# Tuning a Minibinder Against a Response Receiver from Geobacteraceae

Target sequence: MTAENRKKILLVDDDKFFQKVMSDAFESAGFTVATAGDGQAGVEAYAQDRFDAVVLDLVMPRMGGVSASLEIARLSEDPDPVLILLTSMFQGAPHEHPIPEMGAKVHIPKSTPPLDIVIIVEQLLERKRRGSSAA

Starting binder sequence: SLRELAEEAREIVRRVMGYLRRRGEREALRRLERFFRNTDFEEIDGFEVSLSLRDLDVRFGMTFGENPRFSLRLRRKPR

In silico complex, binder last:
Amino acid sequence: MTAENRKKILLVDDDKFFQKVMSDAFESAGFTVATAGDGQAGVEAYAQDRFDAVVLDLVMPRMGGVSASLEIARLSEDPDPVLILLTSMFQGAPHEHPIPEMGAKVHIPKSTPPLDIVIIVEQLLERKRRGSSAA
Amino acid sequence: SLRELAEEAREIVRRVMGYLRRRGEREALRRLERFFRNTDFEEIDGFEVSLSLRDLDVRFGMTFGENPRFSLRLRRKPR
């Protein structure tokens, strides 16, 4: 029962250690996780499957997180996909960051503890679900 | 430091310009190139750029200071 309606995460980052740590954190929270090692691979993965959220490193070789986010928005059947950008230079606790309205993208410092990143993603998905399931 | 934030900001904008060029988004590219040429990233408190692509409206920007922030907003155009 628990695995039948699991939310899917696409994690796009060229750091394999970070991929493993974040995948374990998301999986422990009940998500299914696919990974991609660069922005182009992330876009290609998004084109071939459905994801509830995409977590992307802002700075990656060749295609960065901004460009990948633009491509994913073009591909998405969802007019408001949940895209989270991870940053290294832009500091700030996630709790100080306003929850964006529909269409906005969330940025999170990459130093944020993995479980806190998971909580933010859960909150964004729950907010989106409540907005769409009001029927 | 402010200098490092400014250099990262320049790099992010530069990569977006490369993306726009590769996609053939000429008007958006021209607009972003003008912004880039006319901006001293070490002398500003932040910025926001609005770009109109063929099928997307894009806003991205940064604030500098004690808690520097990055933002990206995407909206698909109607029809």

The target was a response receiver from Geobacteraceae, possibly one domain of a larger protein, and the binder was a 79-residue minibinder. All structures and binding outcomes described here were computed, and none was measured.

The site centred on a target helix bearing nonpolar Val66, Leu70 and Ala73 alongside charged Glu71 and Arg74. Nearby target loops presented Leu58, Met89 and Phe90, and the stretch from Glu101 to His107 offered backbone for hydrogen bonding. The binder met this surface with its first helix, its second and third strands, and their neighbouring loops. Each round mutated the working design, meaning the best variant so far, and was judged against it.

## Round 1: Positions 68 and 74

Proline 68 to arginine and leucine 74 to tyrosine were tried together, and predicted binding dropped sharply. In the starting binder, loop residue Pro68 rested on target Phe90, while Leu74, on the third strand, nestled among target Ser69, Leu70, Ala73 and Lys105. The variant could not be placed reliably on the target. Tyrosine may have been too bulky, or losing proline may have loosened the loop. The starting design was retained.

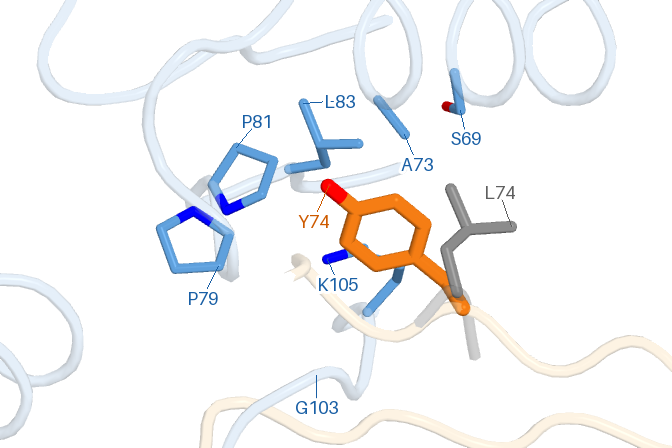
Leucine 74 to tyrosine, overlaid on the earlier pose near target Ser69, Ala73 and Lys105, with the old side chain gray, the new one orange and target residues blue. The close-ups each come from a single predicted structure, whose polar contacts are dashed; the text goes by what most predictions agree on, which may be fewer bonds.

## Round 2: Positions 53 and 74

Leucine 53 to methionine and leucine 74 to isoleucine left the binder's predicted hold tighter. In a binder loop, Met53 only grazed target Leu70 and Arg74, much as leucine had grazed Arg74. Binder Ile74 kept leucine's packing partners but lost its backbone hydrogen bond to target Gly103, and the salt bridge from binder Arg69 to target Glu96 also disappeared.

These contacts did not explain the gain. Isoleucine branches close to the backbone and generally suits strands, which may have helped, but neither mutation was tested alone. Both entered the working design.

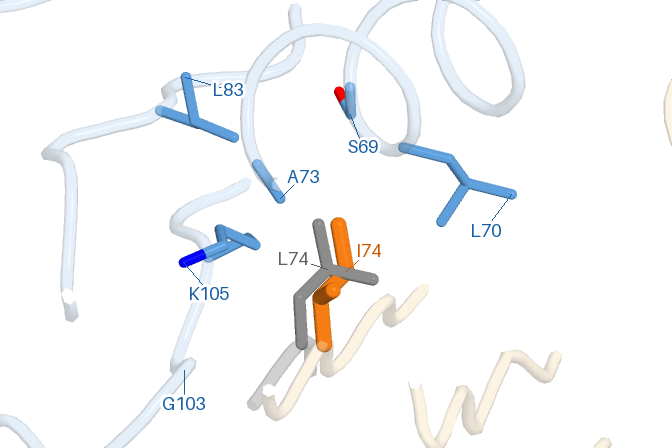
Leucine 74 to isoleucine, beside target Ser69, Leu70, Ala73 and Lys105.

## Round 3: Positions 12, 16 and 72

Isoleucine 12 to methionine, valine 16 to glycine and leucine 72 to tyrosine were flagged for a possible large loss of predicted affinity. On the binder's first helix, Ile12 had touched target Leu58 and Val16 had touched target Val66. Third-strand Leu72 had lain against target Val66 and Leu85. No dependable complex emerged for the variant. Glycine removes a side chain and tends to destabilize helices, while tyrosine adds bulk, so either could have disturbed this nonpolar cluster. All three mutations were discarded.

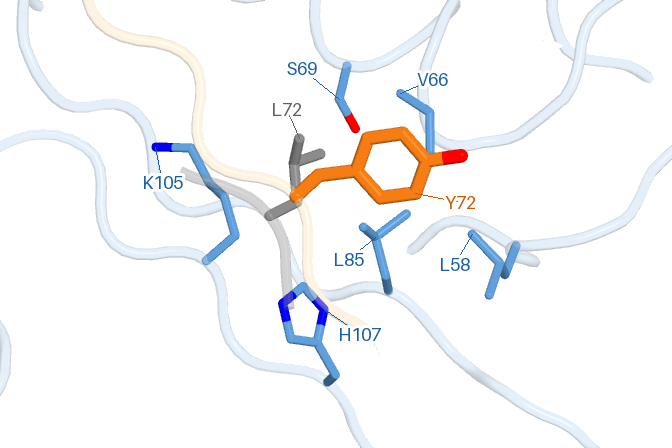
Leucine 72 to tyrosine, overlaid on the earlier pose near target Val66, Ser69 and Leu85.

## Round 4: Positions 56 and 69

The model suggested that leucine 56 to tryptophan and arginine 69 to glutamine greatly hindered recognition of the target. Binder Leu56, on the second strand, had sat against target Leu70 and Arg74, whereas third-strand Arg69 only skimmed target Phe90, Gln91 and Gly92. The variant's placement was uncertain. A large indole crowding the target helix was a plausible cause, though glutamine could not be excluded. Neither mutation was kept.

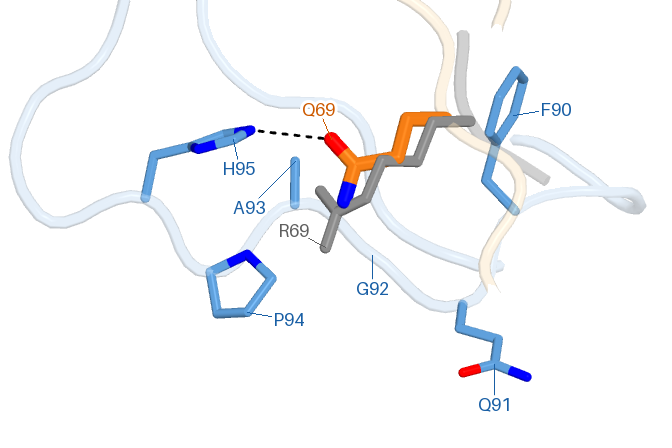
Arginine 69 to glutamine, beside target Phe90 through His95.

## Round 5: Position 69

Arginine 69 to tyrosine was tried alone, and predicted binding rose substantially. Where arginine had merely brushed the target, binder Tyr69 lay against target His95 and His107. Elsewhere, binder Ile12 reached target Val59, and binder Arg15 and Pro68 gained hydrogen bonds to the backbones of target Met60 and Gly92, respectively.

Aromatic rings pack well against histidine, and in this background tyrosine probably helped the wider interface settle into place. Tyr69 joined the working design.

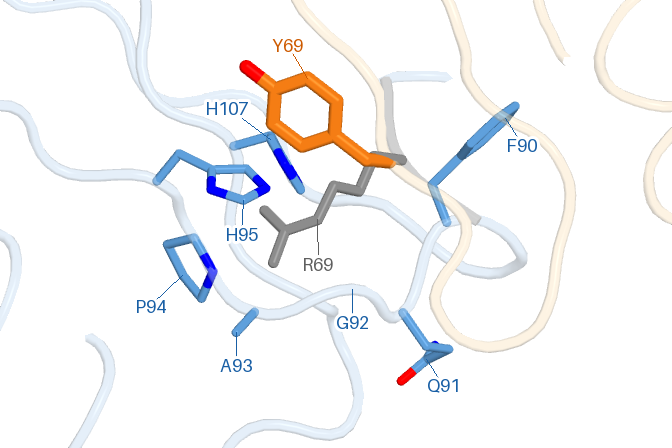
Arginine 69 to tyrosine, with target Phe90, His95 and His107.

## Round 6: Position 55

Aspartate 55 to glutamate left the predicted hold about as it was. This binder loop residue kept its salt bridge to target Arg74 but no longer packed against it, and binder Tyr19 lost a hydrogen bond to the same arginine. Preserving the charge pair apparently mattered more than side-chain length. The working design retained aspartate.

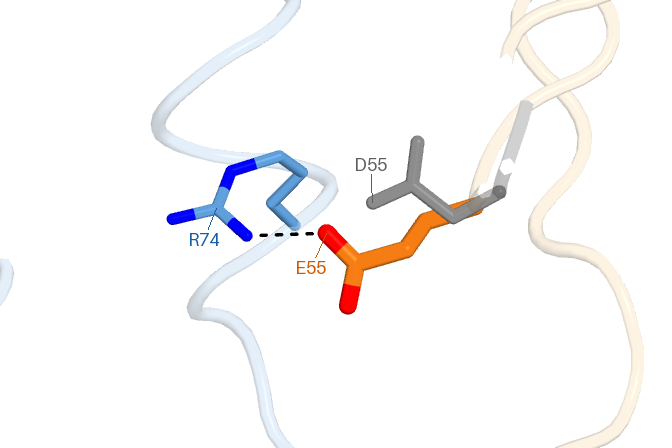
Aspartate 55 to glutamate, beside target Arg74.

## Round 7: Positions 70, 72 and 74

Phenylalanine 70 to tyrosine, leucine 72 to glutamate and isoleucine 74 to lysine were flagged for a possible severe loss of modelled affinity. These alternating residues formed the target-facing side of the binder's third strand. Binder Phe70 had contacted target Leu58, Val66, Leu85, Phe90 and His107, while binder Leu72 and Ile74 had combined side-chain packing with backbone hydrogen bonds to target Lys105 and Gly103.

No trustworthy binding arrangement was found. Burying charges against a largely nonpolar surface is costly, which offered a likely explanation. The working design was unchanged.

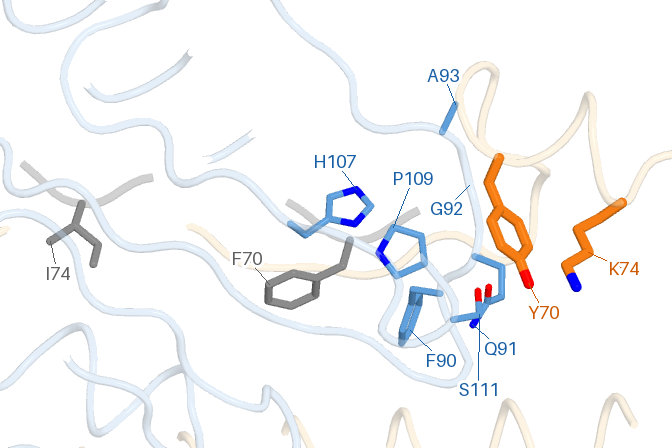
Phenylalanine 70 to tyrosine and isoleucine 74 to lysine, overlaid on the earlier pose with target Phe90, Gln91 and His107.

## Round 8: Position 75

The model suggested that arginine 75 to asparagine had little effect on recognition. Arginine at this third-strand position had only glanced off target Met102, and asparagine made similarly faint contact with target Met102 and Gly103. Neither side chain seemed to contribute much to the interface. Binder Arg75 stayed.

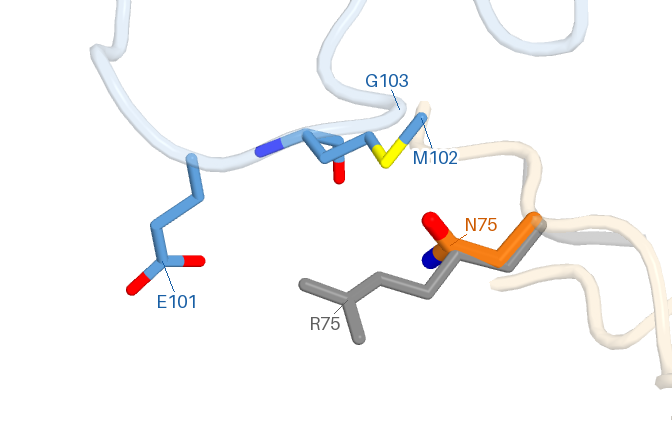
Arginine 75 to asparagine, near target Glu101, Met102 and Gly103.

## Round 9: Positions 11 and 76

Glutamate 11 to isoleucine and arginine 76 to aspartate were tried, and computed binding fell steeply. Binder Glu11, on the first helix, had scarcely reached target Val59, but third-strand Arg76 had hydrogen-bonded to the backbone of target Ala73, Ser76 and Asp78. The variant found no well-defined position. Arginine can donate hydrogen bonds to backbone carbonyls and aspartate cannot, making that mutation the likelier cause. Both were set aside.

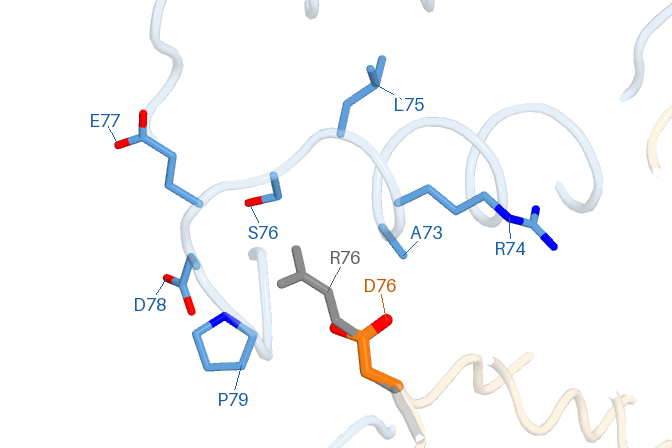
Arginine 76 to aspartate, overlaid on the earlier pose near target Ala73, Ser76 and Asp78.

## Round 10: Position 23

Arginine 23 to proline left the predicted hold much looser. On the binder's first helix, Arg23 had formed a salt bridge with target Glu71 and leaned on target Arg74 despite their like charges. Proline made no lasting contact. Binder Arg22 took over the salt bridge, but both it and binder Arg54 came near the positive charge of target Arg74. Lost packing, repulsion and proline's tendency to distort helices may all have contributed. The mutation was rejected.

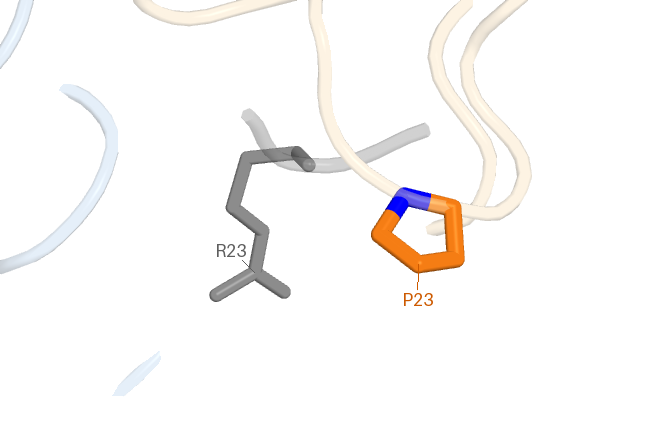
Arginine 23 to proline, with the old binder overlaid on the new pose and no target residue near enough to draw.

## Round 11: Positions 15 and 69

Arginine 15 to valine and tyrosine 69 to methionine were flagged for a possible large fall in predicted affinity. Binder Arg15, on the first helix, had bonded to the backbone of target Met60 and lain along target Pro61 and Arg62. Valine, whose side chain cannot hydrogen-bond, only skimmed that region. Binder Met69 gave up tyrosine's histidine contacts and just grazed target Phe90. Either loss could have been responsible, and neither mutation was retained.

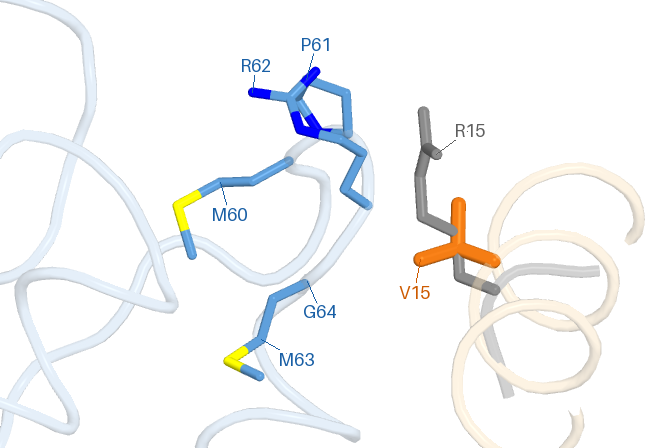
Arginine 15 to valine, beside target Met60 through Gly64.

## Round 12: Positions 64, 69 and 73

The model suggested that phenylalanine 64 to glutamine, tyrosine 69 to tryptophan and arginine 73 to glutamate hindered recognition. Binder loop position 64 lost its contact with target Phe90, while binder Trp69 kept target His107 and exchanged target His95 for His97. On the third strand, Glu73 turned a salt bridge with target Glu101 into a meeting of negative charges. Repulsion and lost aromatic packing were plausible but inseparable causes. The working design stood.

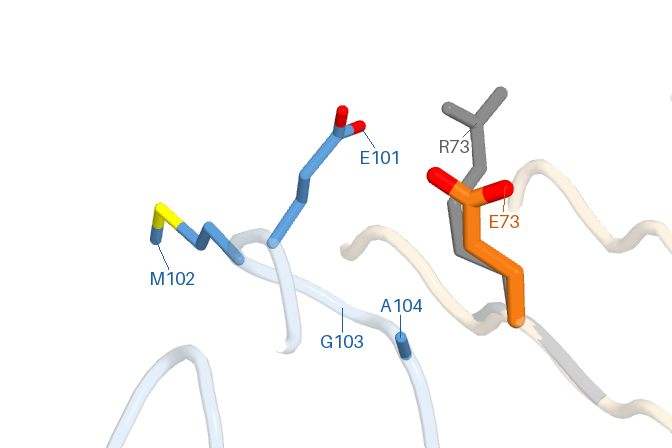
Arginine 73 to glutamate, beside target Glu101 through Ala104.

## Round 13: Positions 73 and 76

Arginine 73 to glutamine and arginine 76 to aspartate were tried, and modelled binding dropped markedly. The complex could not be predicted with confidence. Neutral glutamine could not reproduce binder Arg73's salt bridge to target Glu101, nor could aspartate donate binder Arg76's hydrogen bonds. The echo of round 9 strengthened suspicion of aspartate at position 76 without isolating it. Both arginines remained.

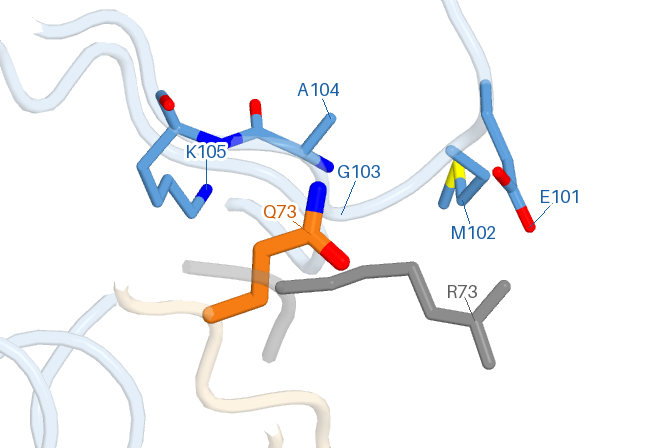
Arginine 73 to glutamine, overlaid on the earlier pose near target Glu101 through Lys105.

## Round 14: Positions 15, 53 and 69

Arginine 15 to aspartate, methionine 53 to leucine and tyrosine 69 to histidine left the predicted hold tighter. Binder Asp15 traded arginine's contacts for hydrogen bonds to the backbone of target Gly64, Val66 and Ser67, and to that serine's side chain. These residues lay at the start of the target helix, where exposed backbone NH groups generally welcome a short, negatively charged side chain.

Binder Leu53 made no persistent contact, and binder His69 still touched target His107. Binder Arg22 gained a salt bridge to target Glu71, while binder Tyr19 lost its hydrogen bonds to target Glu71 and Arg74. Helix capping by aspartate was an attractive explanation, although no variant isolated it. All three mutations were carried forward.

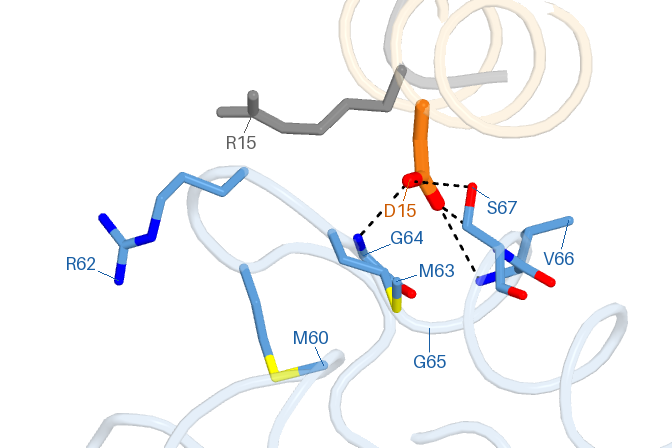
Arginine 15 to aspartate, with target Met60, Gly64, Val66 and Ser67.

## Round 15: Positions 69, 74 and 76

Histidine 69 to phenylalanine, isoleucine 74 to aspartate and arginine 76 to tyrosine were flagged for a possible major loss of computed affinity. The binder shifted on the target. Its Asp74 left isoleucine's niche and paired with target Arg74, its Tyr76 made no stable contact, and its Phe69 touched target His97 instead of His107. The new salt bridge apparently could not compensate for the third strand's lost packing and hydrogen bonds. The variant was discarded.

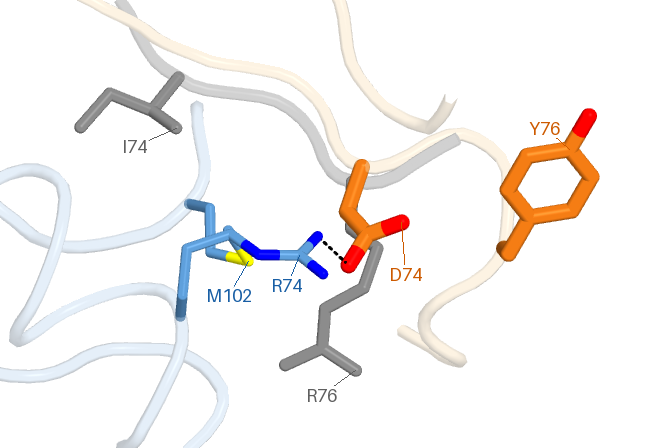
Isoleucine 74 to aspartate and arginine 76 to tyrosine, with the old binder overlaid on the new pose near target Arg74 and Met102.

## Round 16: Positions 56 and 69

The model suggested that leucine 56 to methionine and histidine 69 to arginine did not appreciably affect recognition. Binder Met56 kept contact with target Arg74 but lost target Leu70. Binder Arg69 exchanged packing against target His107 for a hydrogen bond to target His97, which may have compensated. A ring at position 69 therefore seemed dispensable in this background, despite round 5. The working design kept Leu56 and His69.

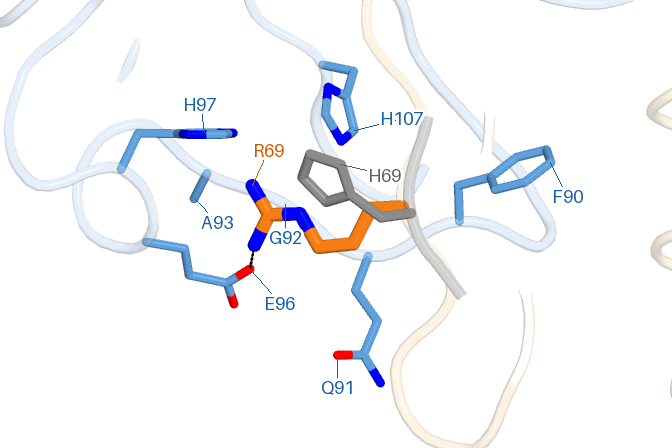
Histidine 69 to arginine, near target Glu96, His97 and His107.

## Round 17: Positions 5, 68 and 70

Leucine 5 to methionine, proline 68 to methionine and phenylalanine 70 to methionine were tried, and predicted binding held roughly steady. Each position lost contact with target Phe90. However, binder Met5 in the first helix and Met68 in the loop rested on target Met89, and binder Met70 still met target Leu58 and His107. Flexible, nonpolar methionine probably preserved enough packing. None of the mutations was adopted.

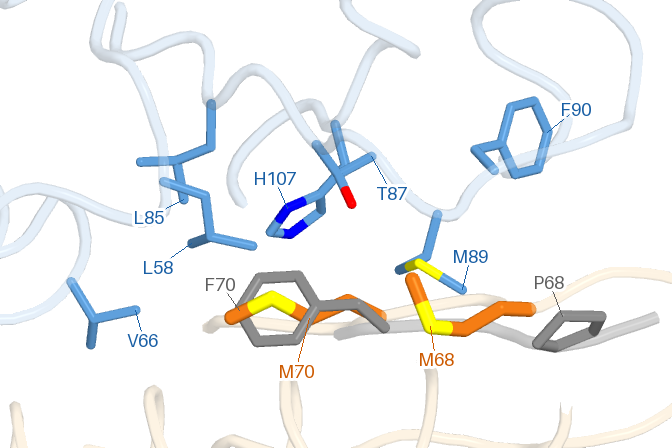
Phenylalanine 70 to methionine and proline 68 to methionine, with target Leu58, Met89, Phe90 and His107.

## Round 18: Positions 8, 72 and 73

Glutamate 8 to serine, leucine 72 to tryptophan and arginine 73 to asparagine left the modelled hold far looser. Binder Glu8, on the first helix, had touched target Val59, Met89 and Phe90 and hydrogen-bonded to target Ser88 and the Met89 backbone. The shorter serine kept only the Met89 packing. Binder Trp72 reached target Ser69 and Leu83 but lost target Val66 and its backbone pairing with target Lys105, while binder Asn73 lost the salt bridge to target Glu101. Any of these losses might have mattered, and the working design was retained.

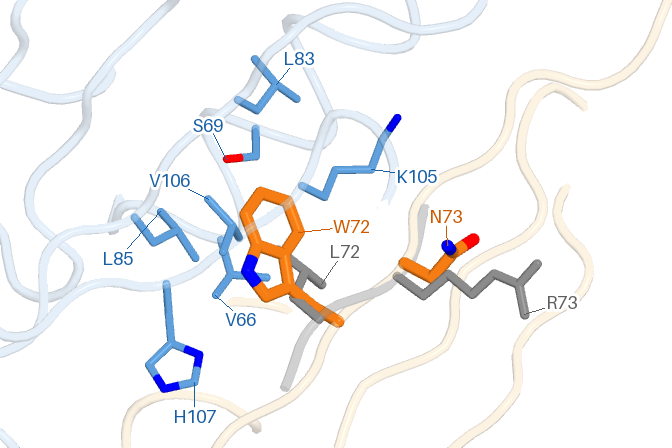
Leucine 72 to tryptophan and arginine 73 to asparagine, with target Ser69, Leu83, Leu85 and Lys105.

## Round 19: Positions 23, 58 and 72

Arginine 23 to lysine, valine 58 to isoleucine and leucine 72 to tyrosine were flagged for a possible large loss of predicted affinity. Binder Lys23 reproduced arginine's contacts, and second-strand Ile58 still lay against target Leu70. Binder Tyr72 gained hydrogen bonds to target Ser69 and the Val66 backbone but, like tryptophan, lost the backbone pairing with target Lys105. Neighbouring binder Arg73 lost its salt bridge and packing. The bulky ring may have pushed the strand out of position, although it was never tested alone. These mutations were not kept.

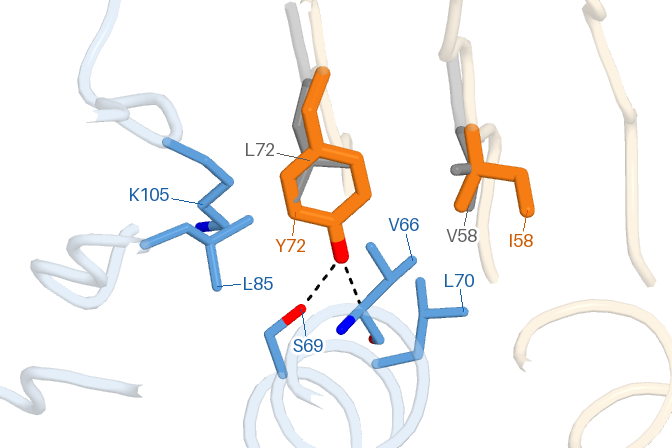
Leucine 72 to tyrosine and valine 58 to isoleucine, with target Val66, Ser69, Leu70 and Lys105.

## The resulting design

The best design overall came from round 14 and was predicted to bind far better than the start, with a confidently modelled interface. It carried arginine 15 to aspartate, arginine 69 to histidine and leucine 74 to isoleucine, position 53 having returned to leucine.

Final binder sequence: SLRELAEEAREIVRDVMGYLRRRGEREALRRLERFFRNTDFEEIDGFEVSLSLRDLDVRFGMTFGENPHFSLRIRRKPR

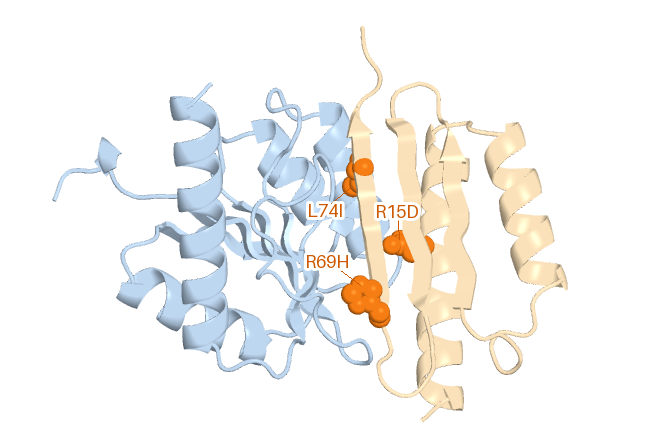
The whole final complex, with the target pale blue, the binder pale orange and side chains differing from the start as orange spheres.

## What the target asked of a binder

The predictions favored a third strand paired with the backbone of target Gly103 and Lys105 and carrying nonpolar side chains: phenylalanine or methionine at binder position 70, leucine at 72 and isoleucine at 74. They also favored binder Arg73 opposite target Glu101, and binder Arg76 bonding to backbone near the end of the target helix. At binder position 69, tyrosine gave a large predicted gain, though histidine and arginine both served in a later background.

On the binder's first helix, the favored arrangement placed Glu8 beside target Ser88, nonpolar Ile12 and Val16 against target Leu58 and Val66, Asp15 at the start of the target helix, and Arg23 opposite target Glu71. Binder position 55 accepted either acidic residue, and position 75 tolerated asparagine.

The predictions argued most directly against proline at binder position 23. With less certainty, because the mutations came in groups, they also disfavored bulky rings at binder positions 56, 72 and 74, charges at 72 and 74, glycine at 16, and the loss of arginine at 73 or 76.